# Minibinder design against an HPt domain-containing protein

An exposed isoleucine, set among glutamates on one face of a helix, is the most distinctive residue of this site. The target is an HPt domain-containing protein from Paracoccaceae, and the binder is a 70-residue minibinder with three helices. The structures and the effect of each mutation on binding are all computed rather than measured.

Target sequence, which may be one domain of the protein: MTESWAQAIIPQFLDLTASRQIEIEIERGNLEAGTDPKHAAREIGKIVHKIAGTAASLGFPGLGAQAQTVESLCHQAAASPARDLDPALKRHLLRALDDLNQELDRVLVTTV

Starting binder sequence: NPFEIIIRMLEGLDKDQLEHSIRRIEKRIERYKKALKNTKDPQEAEALRARIELAEKVYKELKKMLAEAQ

Computed backbone of the complex, before any changes:
Amino acid sequence: MTESWAQAIIPQFLDLTASRQIEIEIERGNLEAGTDPKHAAREIGKIVHKIAGTAASLGFPGLGAQAQTVESLCHQAAASPARDLDPALKRHLLRALDDLNQELDRVLVTTV
Amino acid sequence: NPFEIIIRMLEGLDKDQLEHSIRRIEKRIERYKKALKNTKDPQEAEALRARIELAEKVYKELKKMLAEAQ
Repeated sequence: MTESWAQAIIPQFLDLTASRQIEIEIERGNLEAGTDPKHAAREIGKIVHKIAGTAASLGFPGLGAQAQTVESLCHQAAASPARDLDPALKRHLLRALDDLNQELDRVLVTTV
Repeated sequence: NPFEIIIRMLEGLDKDQLEHSIRRIEKRIERYKKALKNTKDPQEAEALRARIELAEKVYKELKKMLAEAQ
């Protein structure tokens, strides 16, 4: 099922994704405890957008789906007119990020 | 450059955020080293070593920033 062009770029995708996981973890901390959680959500959205756009076509549809879920929640957070994030939306986003991180660990390493 | 992107994201983190990030990166390094120990595929091992190298560079920078914040 994987095209030959896809096999040539999978190692590069995984290397980029490994670094993006670190970026996401930093911004998750900023989302949870920082003074500007909407900014953290916008930054997370940009990062997961890059994952969501290519993951399924390279043979990682579960990762792609979870990245899309996080991206959607990030857009909801950024679109809110309130200065602070709604606590229920923030909890939902944090849970989705934890699920995404577990999928990232599965894709990038054999142990979770 | 992934290292440069990550280092810029660390700017402005307070002491508690730096300590949290250090704990997270330590766990990530541990997971990668465990996976490296168990892998038999040379290409997977090379990829894991590269991921460990990046994570260790981030860890060293976090430790330096924490020391400067104290």

In the starting model, binder Ile6, Ile25 and Leu54 gather around that isoleucine, target Ile22, while binder Met9 and Leu10 cover target Ile26. Binder arginines pair with target Asp15, Glu25 and Asp105. Each variant is a single mutation of the baseline, meaning the best binder so far.

1. For this binder, Arg28 to Gln is predicted to hinder binding. From helix 2, the arginine forms salt bridges with target Glu25 and Asp105, hydrogen bonds to target Gln21 and Asn101, and lies against Gln21. Glutamine keeps only the Gln21 hydrogen bond. Elsewhere, binder Ile25 loses target Ile22, and new contacts appear, including a salt bridge from binder Arg24 to target Asp98. These apparently cannot replace a positive charge placed between two acids, and Arg28 stays.

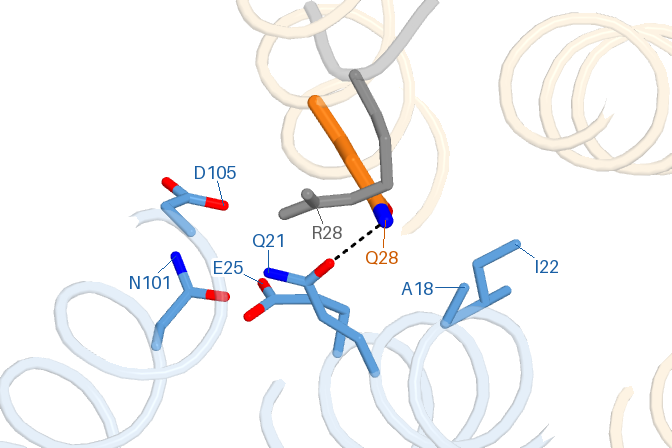
Arg28 to Gln, with the old side chain in gray, the new one in orange, and target residues including Gln21, Glu25, Asn101 and Asp105 in blue. The close-ups each come from a single predicted structure, whose polar contacts are dashed; the text counts only contacts that most of the models share.

2. The Pro2 to Met variant, built from the baseline, is modelled as much the weaker binder. Proline, at the start of helix 1, only grazes target Ser19, yet with methionine the binder has no reliable placement on the target. So slight a contact does not explain the result, though proline's rigidity may help to start the helix. Pro2 is kept.

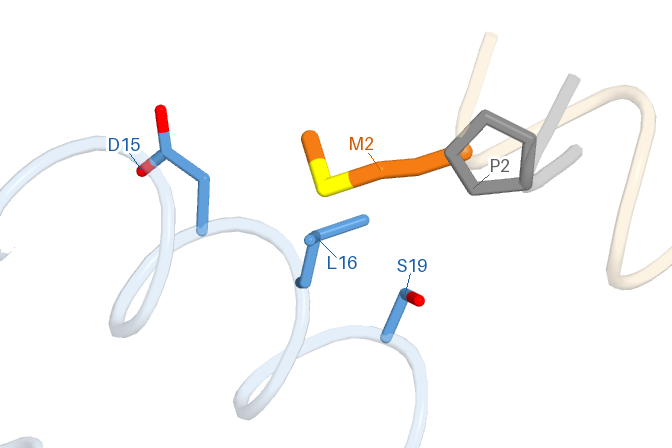
Pro2 to Met, with target Asp15, Leu16 and Ser19.

3. The expectation is that Leu10 to Phe greatly weakens binding. Leucine in helix 1 rests against target Ile26, whereas the phenylalanine variant yields no trustworthy model of the complex. A plausible reading is that the rigid ring is too bulky for the space beside Ile26. The baseline is unchanged.

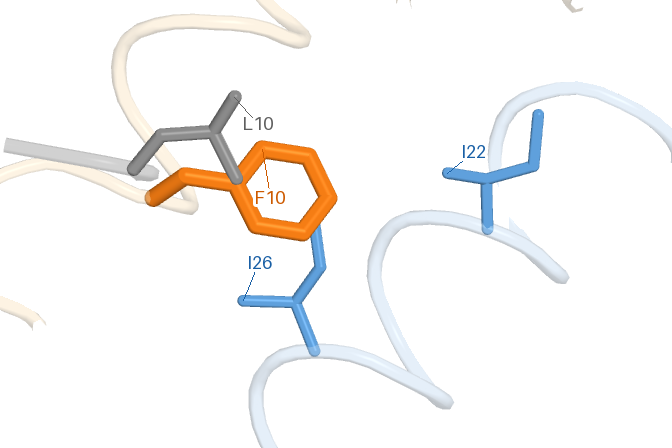
Leu10 to Phe, overlaid on the baseline's pose, with target Ile22 and Ile26.

4. For the binder carrying Leu48 to Lys, predicted association with the target is strongly disfavored relative to the baseline. Both side chains at this helix 3 position make only marginal contact with target Leu108 and Val109, so the contacts leave the drop unexplained. A charge may be unwelcome beside those nonpolar residues, or leucine may support the binder's own fold. Leu48 remains.

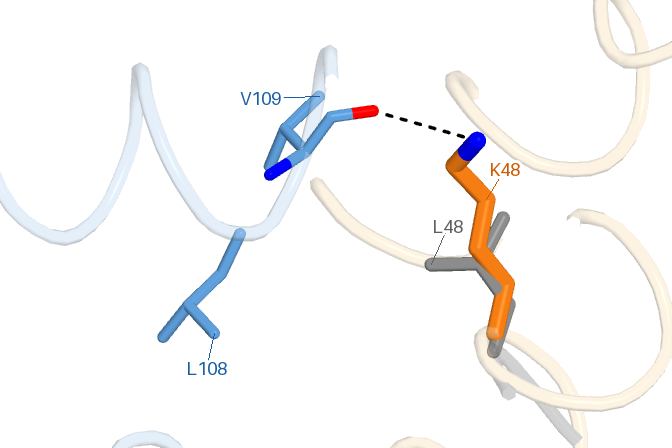
Leu48 to Lys, with target Leu108 and Val109.

5. Think of Ala35 to Ser as a large downgrade to predicted binding. The alanine in helix 2 sits against target Val109, and serine exchanges that packing for a hydrogen bond to the same residue's backbone. A hydroxyl must shed water to enter an interface, and here the new bond may not repay that cost. The mutation is dropped.

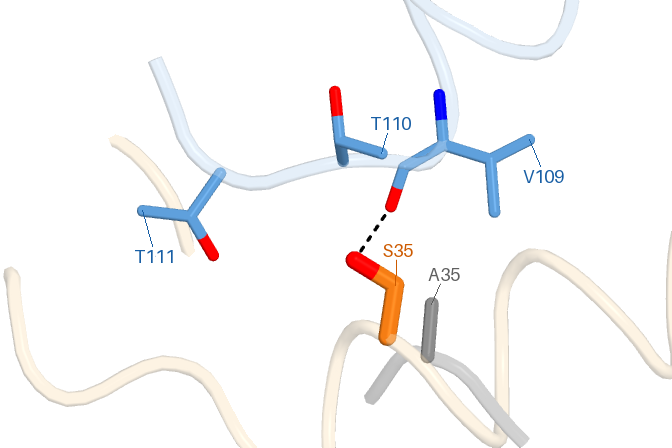
Ala35 to Ser, with target Val109, Thr110 and Thr111.

6. Against the baseline, the Leu13 to His variant loses on computed affinity. Leucine, in the loop after helix 1, just brushes target Asn30. Histidine hydrogen bonds to that residue, and binder Tyr32 gains a hydrogen bond to target Gln21. Added bonds do not account for a loss, so the cost may lie in removing a hydrophobic side chain from the turn between two helices. Leu13 stays.

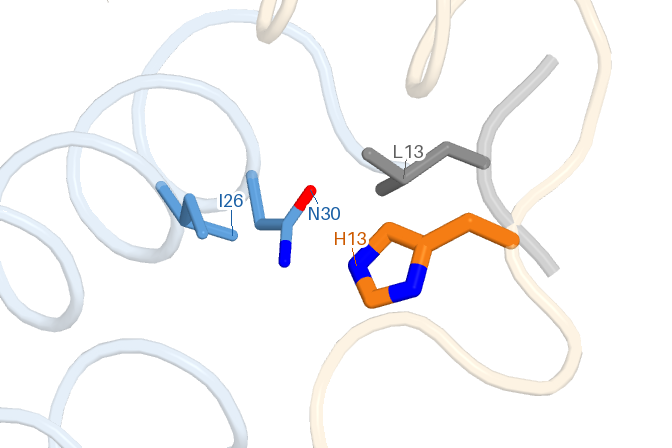
Leu13 to His, with target Ile26 and Asn30.

7. In this binder, Ala55 to Phe is predicted to hinder binding severely. The helix 3 alanine hardly reaches target Ile22, and with phenylalanine no dependable bound arrangement emerges. Other binder side chains already surround Ile22, so a large ring could crowd them or push the helices apart. Ala55 is retained.

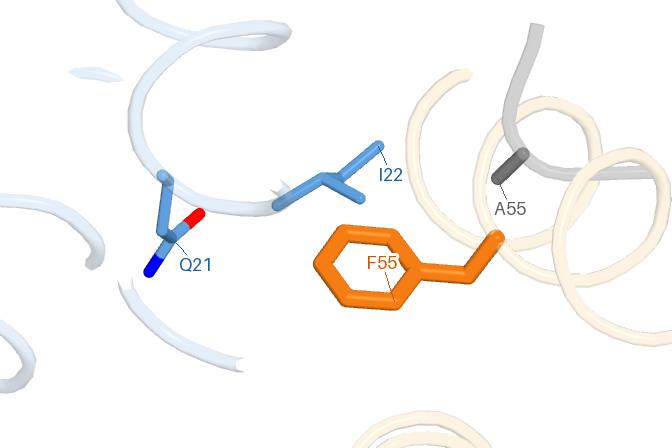
Ala55 to Phe, with target Gln21 and Ile22.

8. Built from the baseline, the Arg24 to Glu variant is computed to be a far weaker binder. Arginine in helix 2 forms a salt bridge with target Glu25, which glutamate scarcely contacts. Binder Arg28 also loses its hydrogen bond to target Gln21. The charge reversal probably turns attraction into repulsion along this acidic face, and Arg24 is kept.

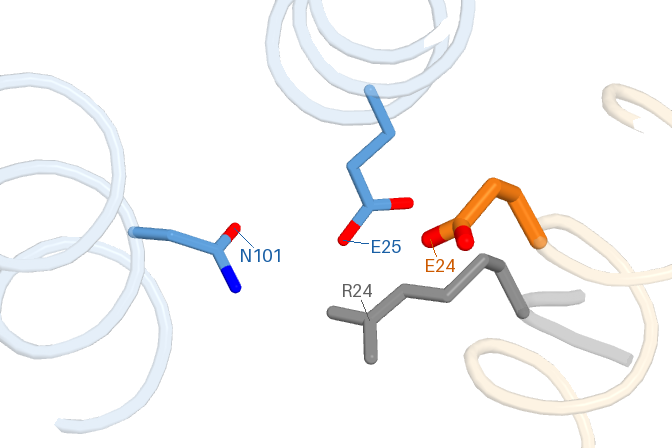
Arg24 to Glu, with target Glu25 and Asn101.

9. The expectation is that His20 to Tyr greatly strengthens binding. Histidine in helix 2 only skims target Gly29, while tyrosine settles against it. Glycine has no side chain, so it leaves a flat patch on the target helix that the larger aromatic ring probably covers well. The gain comes even though binder Arg28 loses its hydrogen bond to target Asn101. This variant becomes the baseline.

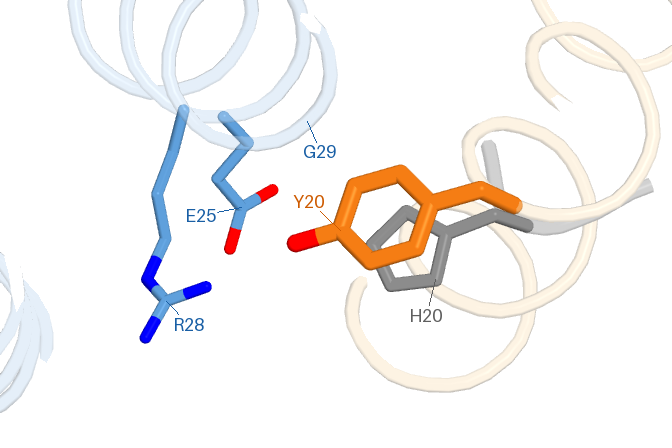
His20 to Tyr, with target Glu25, Arg28 and Gly29.

10. With Ile6 to Met, modelled association is strongly disfavored relative to the baseline. Isoleucine in helix 1 lies against target Ile22, but the methionine variant cannot be placed with confidence. Both residues are hydrophobic, which suggests that shape matters: a compact, branched side chain may fit where a longer, flexible one does not. Ile6 remains.

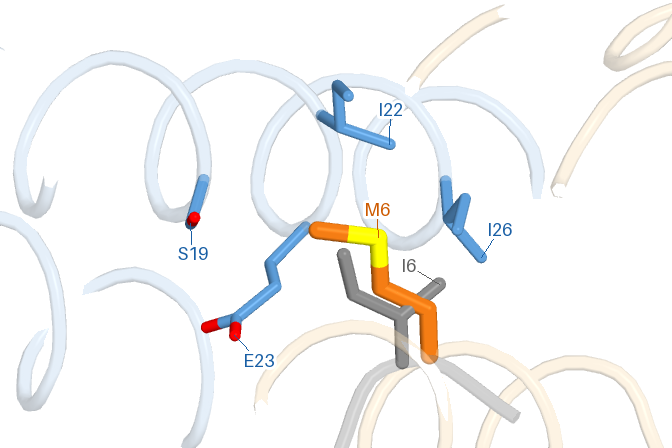
Ile6 to Met, with target Ser19, Ile22, Glu23 and Ile26.

11. Gln17 to Glu amounts to a large downgrade to predicted binding. The glutamine, early in helix 2, hydrogen bonds to target Asn30, and with glutamate the bound position becomes uncertain. The two side chains are nearly the same size, so the likely causes are the lost amide donor or the added negative charge near an acidic surface. Gln17 stays.

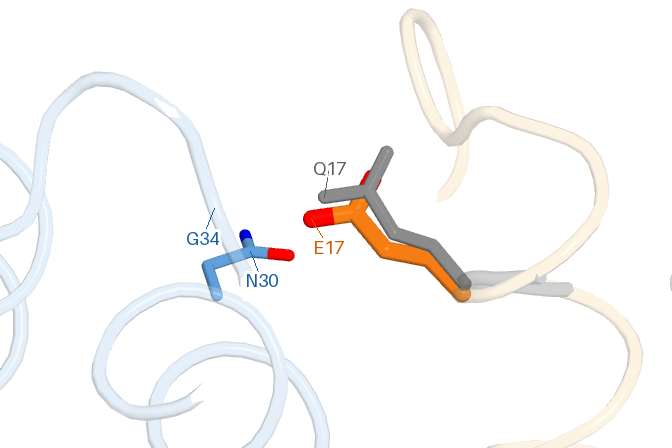
Gln17 to Glu, overlaid on the baseline's pose, with target Asn30 and Gly34.

12. Against the baseline, the Met9 to His variant wins on predicted affinity. Methionine in helix 1 lies across target Glu23, Ile26 and Glu27. Histidine keeps all of that packing and adds hydrogen bonds to both glutamates, although binder Leu54 loses contact with target Ile22. A ring that can both pack and donate hydrogen bonds seems to suit this border between nonpolar and acidic surface. His9 joins Tyr20 in the baseline.

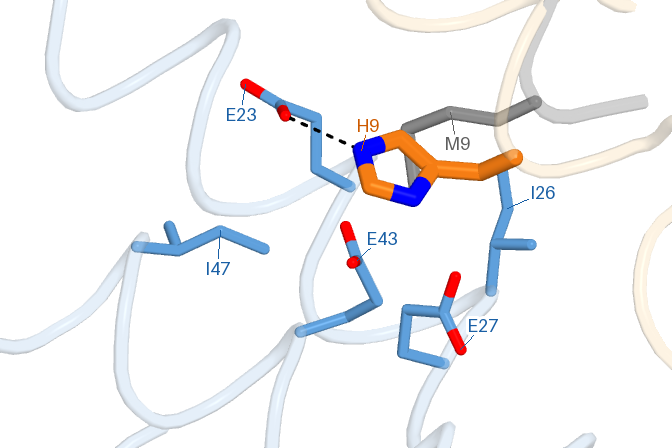
Met9 to His, with target Glu23, Ile26, Glu27, Glu43 and Ile47.

13. For this binder, Ala47 to Gln is predicted to be binding-neutral. Alanine in helix 3 is at the fringe of target Asp15, and the longer glutamine engages it no further. Binder Arg28 stops packing against target Gln21, at no evident net cost. The baseline keeps Ala47.

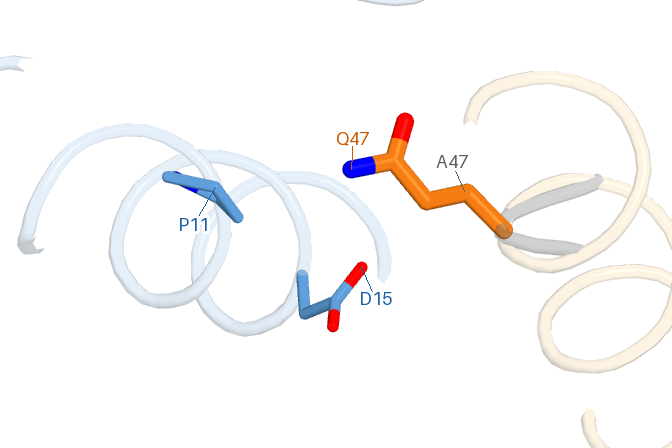
Ala47 to Gln, with target Pro11 and Asp15.

14. The Arg31 to Lys variant is modelled as neither stronger nor weaker than the baseline it comes from. The helix 2 arginine pairs with target Asp105 and leans on target Val112. Lysine keeps the salt bridge without the Val112 contact, and binder Ile6 picks up target Ser19. The positive charge appears to matter more than which side chain supplies it. Arg31 is retained.

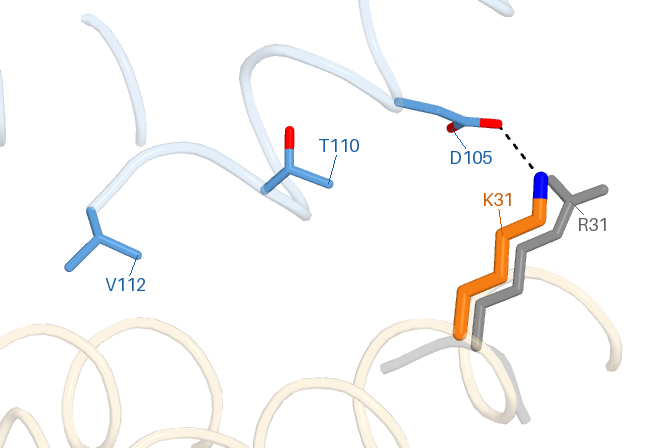
Arg31 to Lys, with target Asp105, Thr110 and Val112.

15. The expectation is that Ala47 to Asn leaves binding about unchanged. Alanine's faint contact with target Asp15 gives way to no consistent contact at all, while binder Ile6 gains packing against target Ser19. Together with the glutamine variant, this suggests that position 47 contributes little to the interface. Ala47 stays.

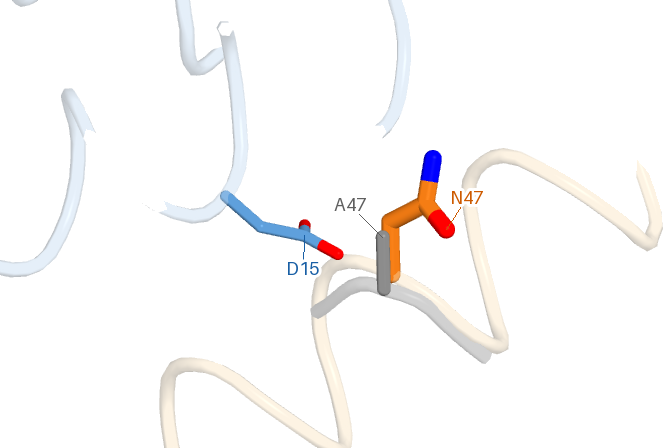
Ala47 to Asn, with target Asp15.

16. Against the baseline, the Leu10 to Val variant ties on computed affinity. Valine meets target Ile26 as leucine does, and binder Ala35 regains contact with target Val109. Set beside the phenylalanine result on an earlier baseline, this suggests that the position accepts a smaller aliphatic residue more readily than a bulky ring. Leu10 is kept.

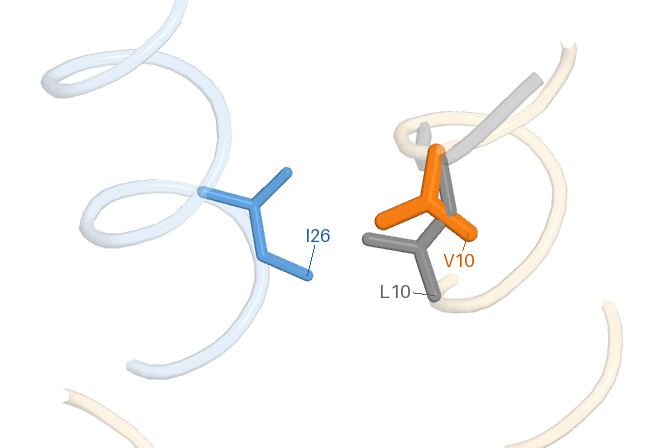
Leu10 to Val, with target Ile26.

The best design overall carries His20 to Tyr and Met9 to His. It is predicted to bind far better than the starting design, and its interface is modelled with confidence.

Final binder sequence: NPFEIIIRHLEGLDKDQLEYSIRRIEKRIERYKKALKNTKDPQEAEALRARIELAEKVYKELKKMLAEAQ

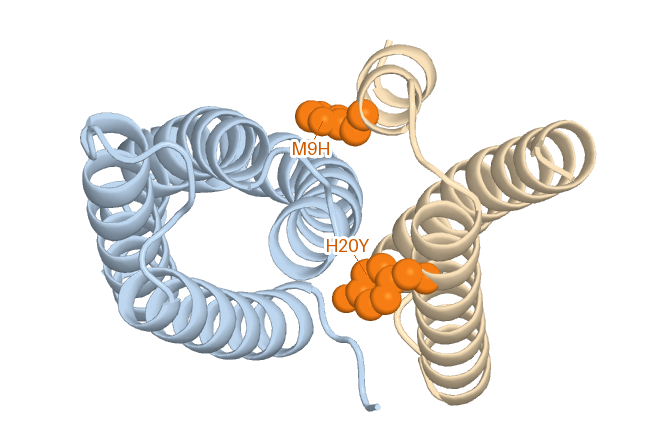
The final complex, with the target in pale blue, the binder in pale orange, and binder His9 and Tyr20 as orange spheres.

Against this target, the predictions favor a closely fitted hydrophobic center: binder Ile6 and Ile25 on target Ile22, and leucine or valine at binder position 10 on target Ile26. Around it, they favor binder Tyr20 over target Gly29, binder His9 bonding to target Glu23 and Glu27, and the neutral amide of binder Gln17 at target Asn30. Helix 2 does best with positive charge facing the target's acids: Arg24 for Glu25, Arg28 between Glu25 and Asp105, and arginine or lysine at position 31 for Asp105.

On the binder, the predictions disfavor glutamate at 17 or 24, glutamine at 28, phenylalanine at 10 or 55, methionine at 6 and serine at 35. They also favor keeping Pro2, Leu13 and Leu48, although these make little contact with the target, whereas position 47 tolerates either amide. New hydrogen bonds accompany a predicted gain at position 9, where the existing packing survives, but are not enough at positions 13 and 35.